# Fitting a minibinder to bacterial ribosomal protein uL6

The binder in this study covers a mostly helical surface of uL6, a protein of the bacterial large ribosomal subunit, along with part of its N-terminal tail. All structures and effects here come from computation, and none from experiment.

Target sequence: MSRIGKHPVAIPQGVEVQLSGQTLTVKGRLGALTTTVSGEVAATVENGAVTITPGSETKRARALWGTTRALVNNMVTGVANGFTRNLEINGVGYRAAVQGKNLTLQLGYSHDINYPIPPDVRIACERPTVIAVTGADKQRVGQVAAEIRGFRPPEPYKGKGIKYADETVRRKEGKKK

Starting 63-residue binder: SFMDRVVDALASVMIYYPVEITPDEAVEILDRFGDTGDAEAFIEYVSDEYGVSEDDVDELLNQ

Predicted starting complex, target first:
């Protein structure tokens, strides 16, 4: 039995949760998120919390029980507090700035890169070498961060390019199989 | 069971780390590793795929 799936997801003040059939909608300060809950689990909203229970005794239903609880937790956290993914730019002359509704990047190409900022995230540059992507939808924040990193991923030796701030570069040499 | 440990570890990764594991991905990981008992393979896979250190994944698997 998953220990995570047994614990209700507490609904903080300022967050509203609605369940219609298998469709769960979570609304908070930072917006609204909607997901379809697998038919192999059941969700209930009561006493200021969301409870997930397995829909059957199959091992897949039990496995989805815990992961569904984690998904709901992330939706609640996202609309209440938000998620942030930080990127770092390495390289001489490489820089980023938010200009209006665009993230503009100078990455050593013959042209600047203009990335239109999606309306469901916020992008900020505290310094020209730091990019912060923030939003209520954890998946969208991750996707946008990955798209930005993809403009110039880090090179193997000098690490020039855009990396996640918490990215572990695989520099361990001589690891036996 | 090892499958239950994998379920709990994946849920904890989703909650505590800035990573995304979709329901379909979670089911696929459970299909691949859940019946194997191979903790090292699971730890290496999750670390490689989601950027969480092997030590952290190991800790979550044994919580």

Every mutation is in the binder. Each mutant is made from the running best, initially the starting design, and compared with it.

## P23W

What happens when tryptophan replaces P23 in helix 2?

Result: P23W is predicted to be neutral and is not kept. The proline only grazes target L64, whereas tryptophan rests against it, and binder P18 also reaches target R85. The added contact brings no evident advantage.

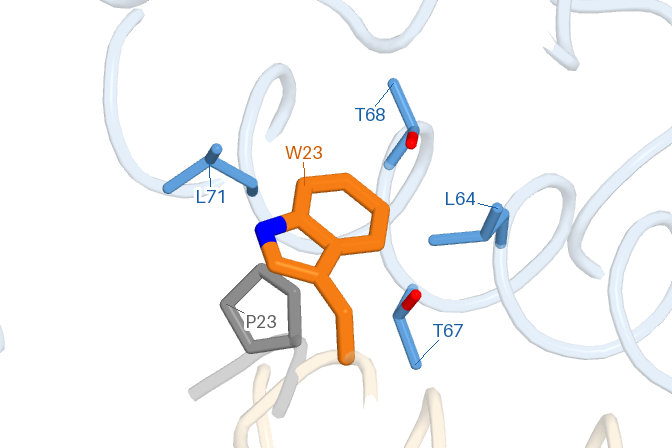
P23W beside target L64, T67 and L71, with the old side chain gray, the new one orange and target residues blue. Only one of the repeated predictions is pictured each time, with dashes for its possible hydrogen bonds; a bond that most other predictions lack is treated as absent in the text.

## M3I

How does isoleucine compare with methionine at position 3 in helix 1?

Result: M3I is predicted to boost binding greatly and becomes the running best. Both side chains lie against target K59, while binder P18 and P23 gain contacts with target R85 and T67. The stiffer, branched isoleucine may seat the binder better, but the contacts do not fully explain so large an effect.

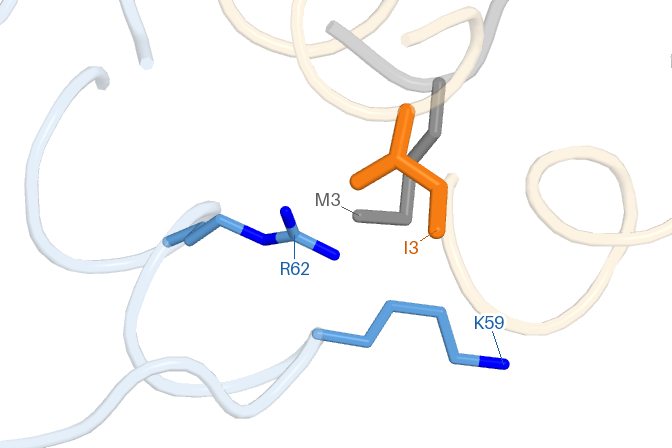
M3I with target K59 and R62.

## E20M + A26V + L30K

What follows from changing loop position 20 and two positions in helix 2?

Result: This mutant is a much poorer predicted binder and is dropped. M20 adds target L71 to the existing Q139 contact, position 26 stays on target T67, and position 30 stays on target K59 and A63. Binder D4, V7 and D8, however, lose contacts. Placing lysine beside target K59 may cause repulsion, though no mutation is isolated.

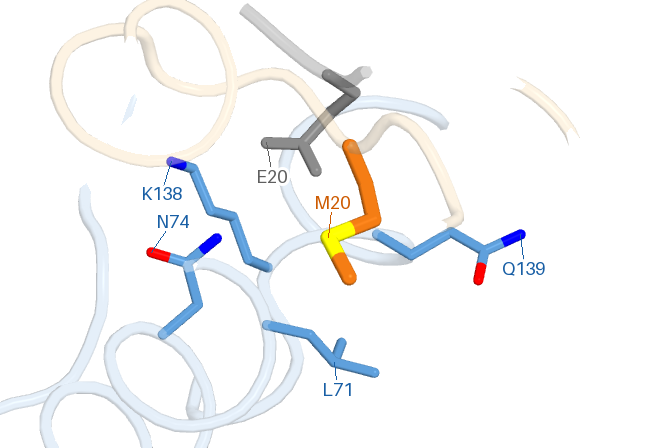
E20M with target L71, K138 and Q139.

## D8H + I15G + Q63A

What is the effect of two mutations in helix 1 and one at the C-terminus?

Result: The combination is predicted to be strongly deleterious and is discarded. Beforehand, D8 hydrogen-bonds to target S2 and the backbone of R3 and I4, I15 lies against target A70 and N73, and the Q63 backbone bonds to target R3. The mutant cannot be placed reliably. Glycine removes a hydrophobic side chain and tends to destabilize helices, which may contribute.

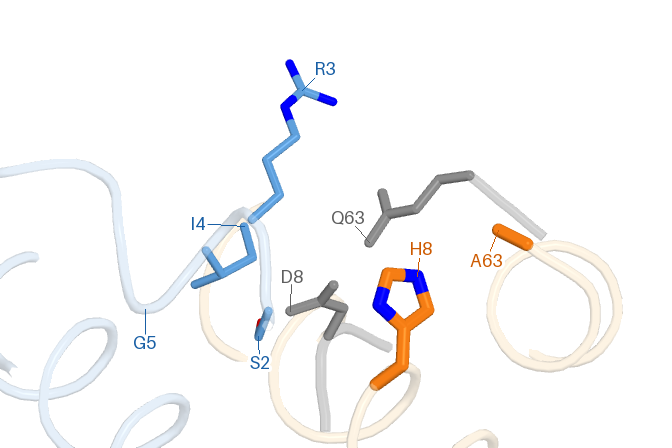
D8H and Q63A near target S2, R3 and I4.

## A11F + D35M + E44Q

How does the binder respond to one mutation in each of its first three helices?

Result: These mutations are predicted to diminish binding sharply and are left behind. In the running best, A11 touches target I4, D35 forms a salt bridge with target K59, and E44 has no steady partner. No dependable arrangement emerges for the mutant. Crowding by phenylalanine and loss of the salt bridge are both plausible causes.

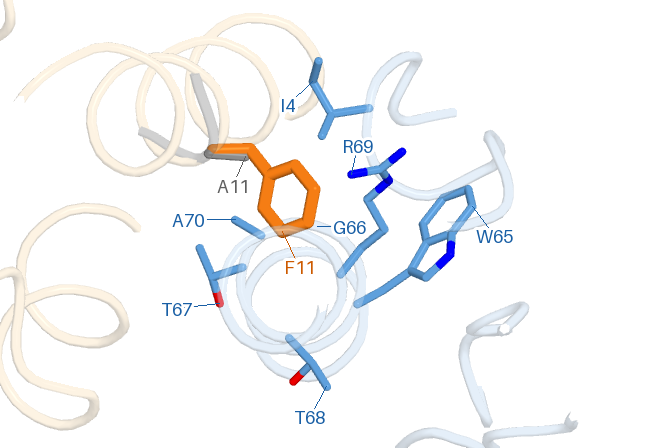
A11F laid onto the earlier design's pose, near target I4, G66 and A70.

## D8I + D24E + D35Y

What happens when three aspartates are replaced at once?

Result: The mutant is a far poorer predicted binder, so the running best stands. D24 has only marginal contact with target R60 and L64, but the other replacements remove the side chains that bond to target S2 and K59. The new complex is too uncertain to interpret. Both mutants lacking D35 fare badly, although each carries other changes.

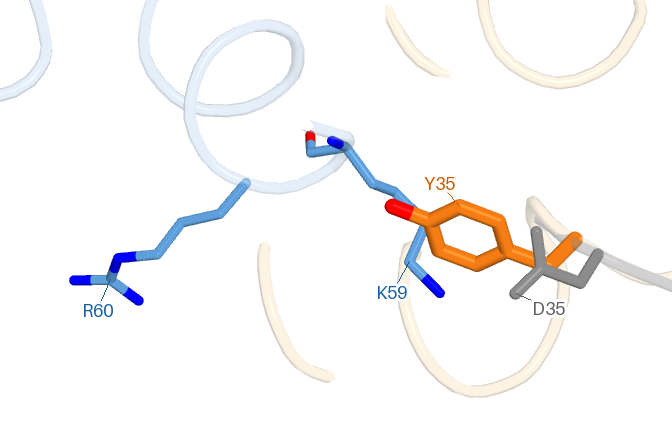
D35Y laid onto the earlier design's pose, with target K59 and R60.

## E20F

How does an aromatic ring fare at loop position 20?

Result: E20F is predicted to be beneficial and joins the running best. Glutamate contacts target Q139, while phenylalanine also reaches target L71 and K138. Its flat, nonpolar face probably suits the leucine and the hydrocarbon portions of the two polar side chains.

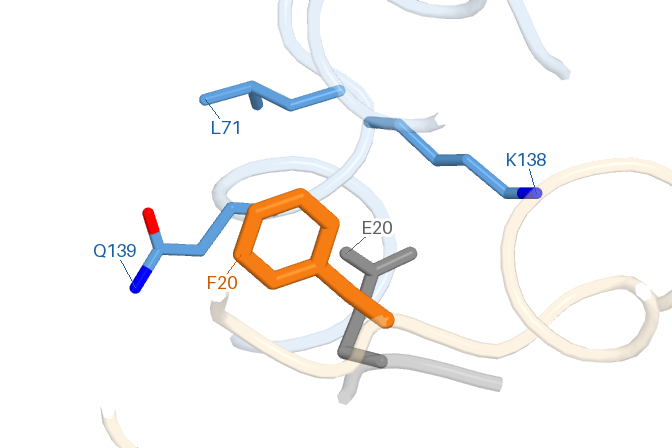
E20F with target L71, K138 and Q139.

## V7N + L30V + Q63F

What comes of altering helix 1, helix 2 and the last residue together?

Result: This set is predicted to diminish binding and is not adopted. V7 touches target R62 and A63, but asparagine retains only A63. V30 keeps the leucine's partners, F63 makes a backbone hydrogen bond to target R3, and binder A11 meets target G66. A polar group may suit position 7 poorly, though the effects cannot be separated.

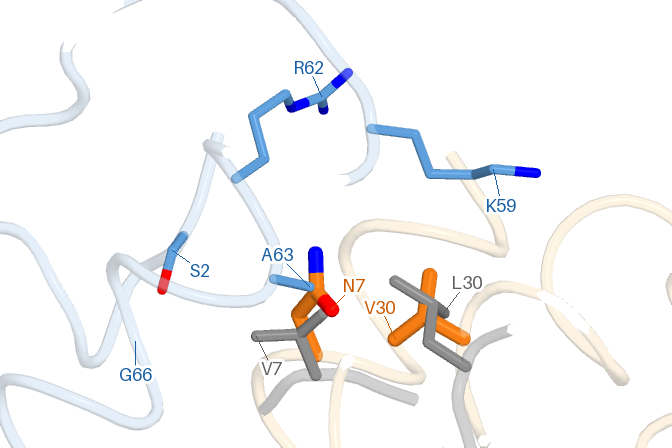
V7N and L30V with target K59, R62 and A63.

## S12D

What does a negative charge do at position 12 in helix 1?

Result: S12D is predicted to be deleterious and is set aside. Serine scarcely reaches target I4, whereas aspartate forms a salt bridge with target R3. That contact does not explain the decline, although an exposed salt bridge can gain little over interactions with water.

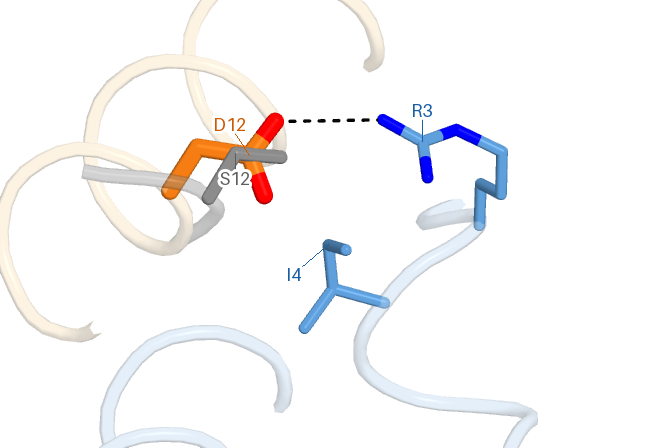
S12D with target R3 and I4.

## D24E + E44S + E49K

What follows from lengthening an acid in helix 2 and replacing two in helix 3?

Result: This mutant is a better predicted binder, and all three mutations carry forward. D24 only brushes target L64, while the longer glutamate forms a salt bridge with target R60. Positions 44 and 49 have no lasting target contact before or after. The bridge is the most visible explanation, but indirect effects from helix 3 remain possible.

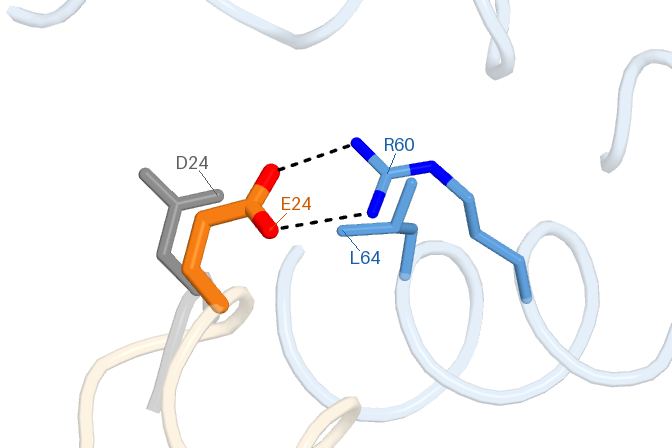
D24E with target R60 and L64.

## D8L + S12D + A26M

How does S12D behave alongside two new hydrophobic side chains?

Result: The trio is predicted to boost binding and becomes the running best. L8 gives up the aspartate's hydrogen bonds to the target's tail and lies against target R3 and W65. M26 adds target A63 to the T67 contact, while D12 only skims target R3.

The binder also shifts. Its V7, A11 and P23 gain target W65, G66 and L64 respectively, while its I3 and D4 leave target K59 and M1. Broader nonpolar contact may outweigh the lost bonds. Since S12D alone is predicted to be deleterious, it may simply be tolerated here.

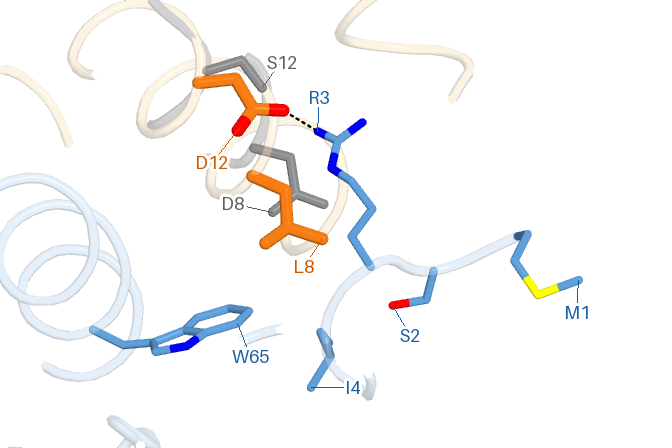
D8L and S12D with target R3, I4 and W65.

## L8D + M14Q + F20E

What happens when two original acids return and glutamine enters helix 1?

Result: The mutant is a much poorer predicted binder and is dropped. D8 forms a salt bridge with target R69 but loses W65. Q14 keeps its backbone bonds to target N74 and K138 but loses T67. E20 hardly reaches target Q139, and binder Q63 leaves target R3. The combined loss of nonpolar contact probably outweighs the new bridge.

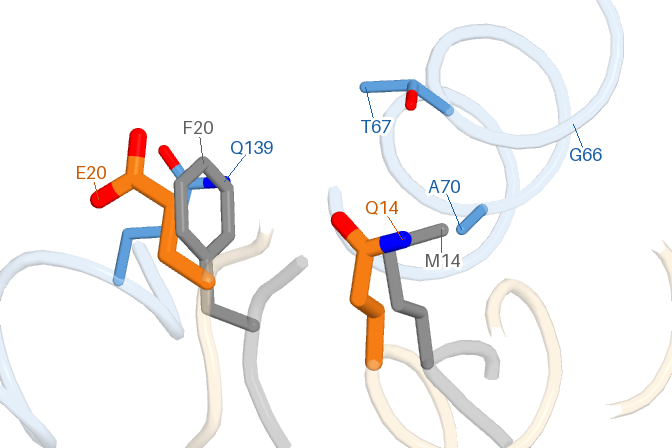
M14Q and F20E with target T67, A70 and Q139.

## V7A

What does a smaller side chain do at position 7 in helix 1?

Result: V7A is predicted to diminish binding greatly and is not kept. Valine nestles against target R62 and W65, while alanine holds no steady contact. Binder I3 and L30 gain target K59 and A63, but this apparently cannot compensate for the unfilled space.

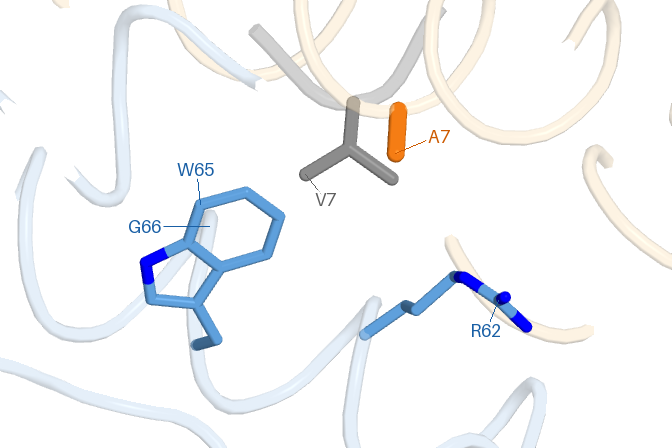
V7A with target R62, W65 and G66.

## I15K

How does lysine compare with isoleucine at position 15 in helix 1?

Result: I15K is predicted to be strongly deleterious and is discarded. Isoleucine covers target A70 and N73, and its backbone bonds to target K138. Lysine only grazes N73 and K138, and binder Q63 loses target R3. A positive charge probably fits badly at this hydrophobic contact with basic neighbors.

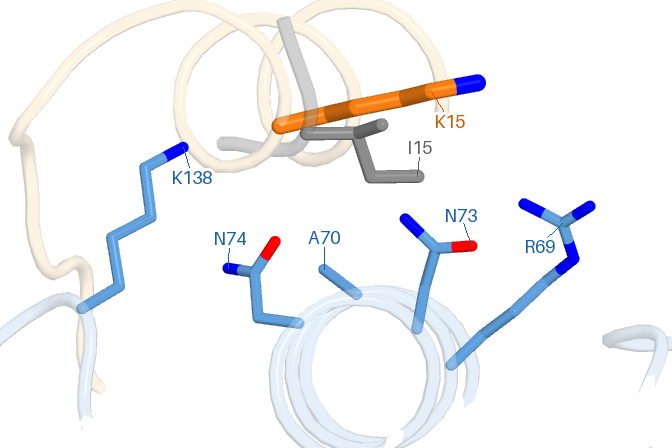
I15K with target R69, A70, N73 and K138.

## V7F

What does a larger side chain do at position 7?

Result: V7F is a far poorer predicted binder, leaving the running best unchanged. Valine fits against target R62 and W65, but with phenylalanine the binder's placement becomes uncertain. Together with V7A, this suggests a space with narrow size limits.

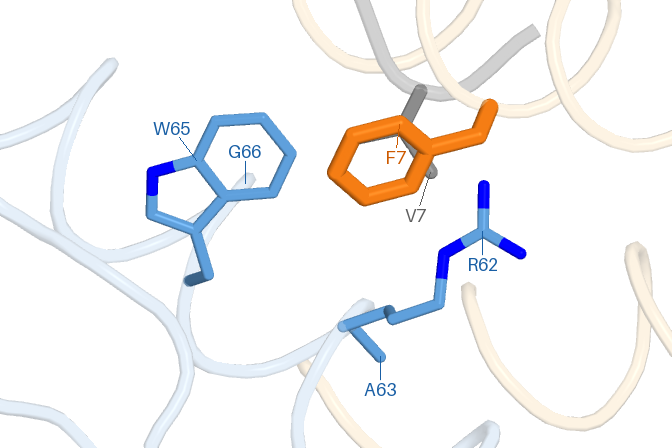
V7F with target R62, A63 and W65.

## F20H

How does a more polar ring perform at loop position 20?

Result: F20H is predicted to be neutral, and phenylalanine stays. In the current pose, either ring rests against target Q139. A flat side chain may matter more here than strong hydrophobicity.

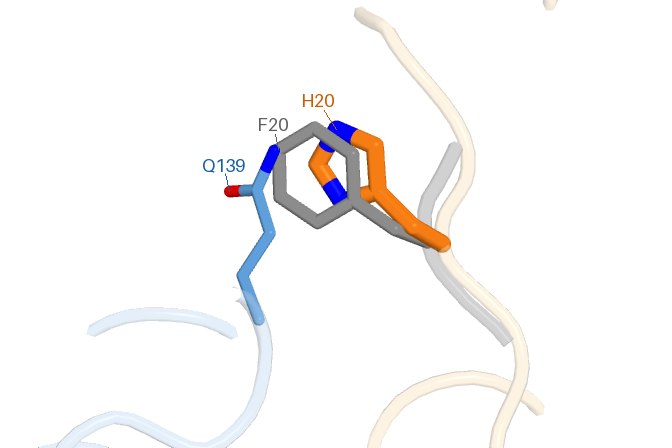
F20H with target Q139.

## What this target wants from a binder

The best design overall carries M3I + D8L + S12D + E20F + D24E + A26M + E44S + E49K. It is a much better predicted binder than the start, with a confidently modelled interface.

Final sequence: SFIDRVVLALADVMIYYPVFITPEEMVEILDRFGDTGDAEAFISYVSDKYGVSEDDVDELLNQ

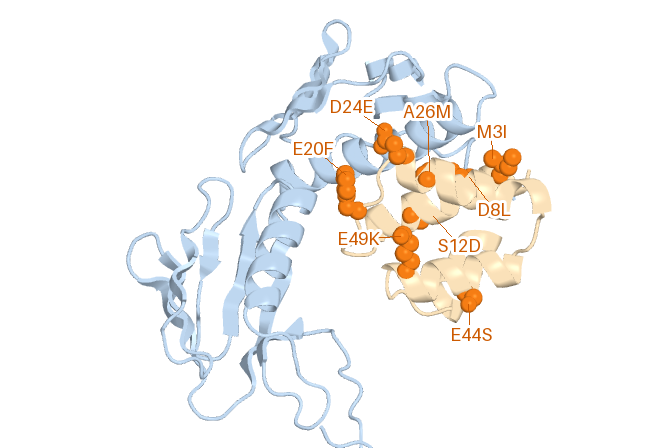
The final complex, with the target pale blue, the binder pale orange and side chains that differ from the start as orange spheres.

The predictions favor a hydrophobic face on binder helix 1. Position 7 prefers valine against target R62 and W65, position 15 prefers isoleucine to lysine over target A70 and N73, and position 3 prefers isoleucine to methionine for less clear reasons. Binder L8 on target W65, A11 on G66, and M14 and M26 on T67 extend the nonpolar surface, though none is tested alone.

At binder position 20, the predictions favor a ring against target Q139, either phenylalanine or histidine. Nearby, the backbone of binder M14, I15 and Y17 hydrogen-bonds to target K138. Acids complement the basic rim, with binder D4 paired to target R62, E24 to R60, and D31 and D35 to K59.

The predictions argue against alanine or phenylalanine at position 7, lysine at 15 and, more tentatively, removing the acid at 35. They also caution against trading hydrophobic contact for charge, or assuming that every new salt bridge helps.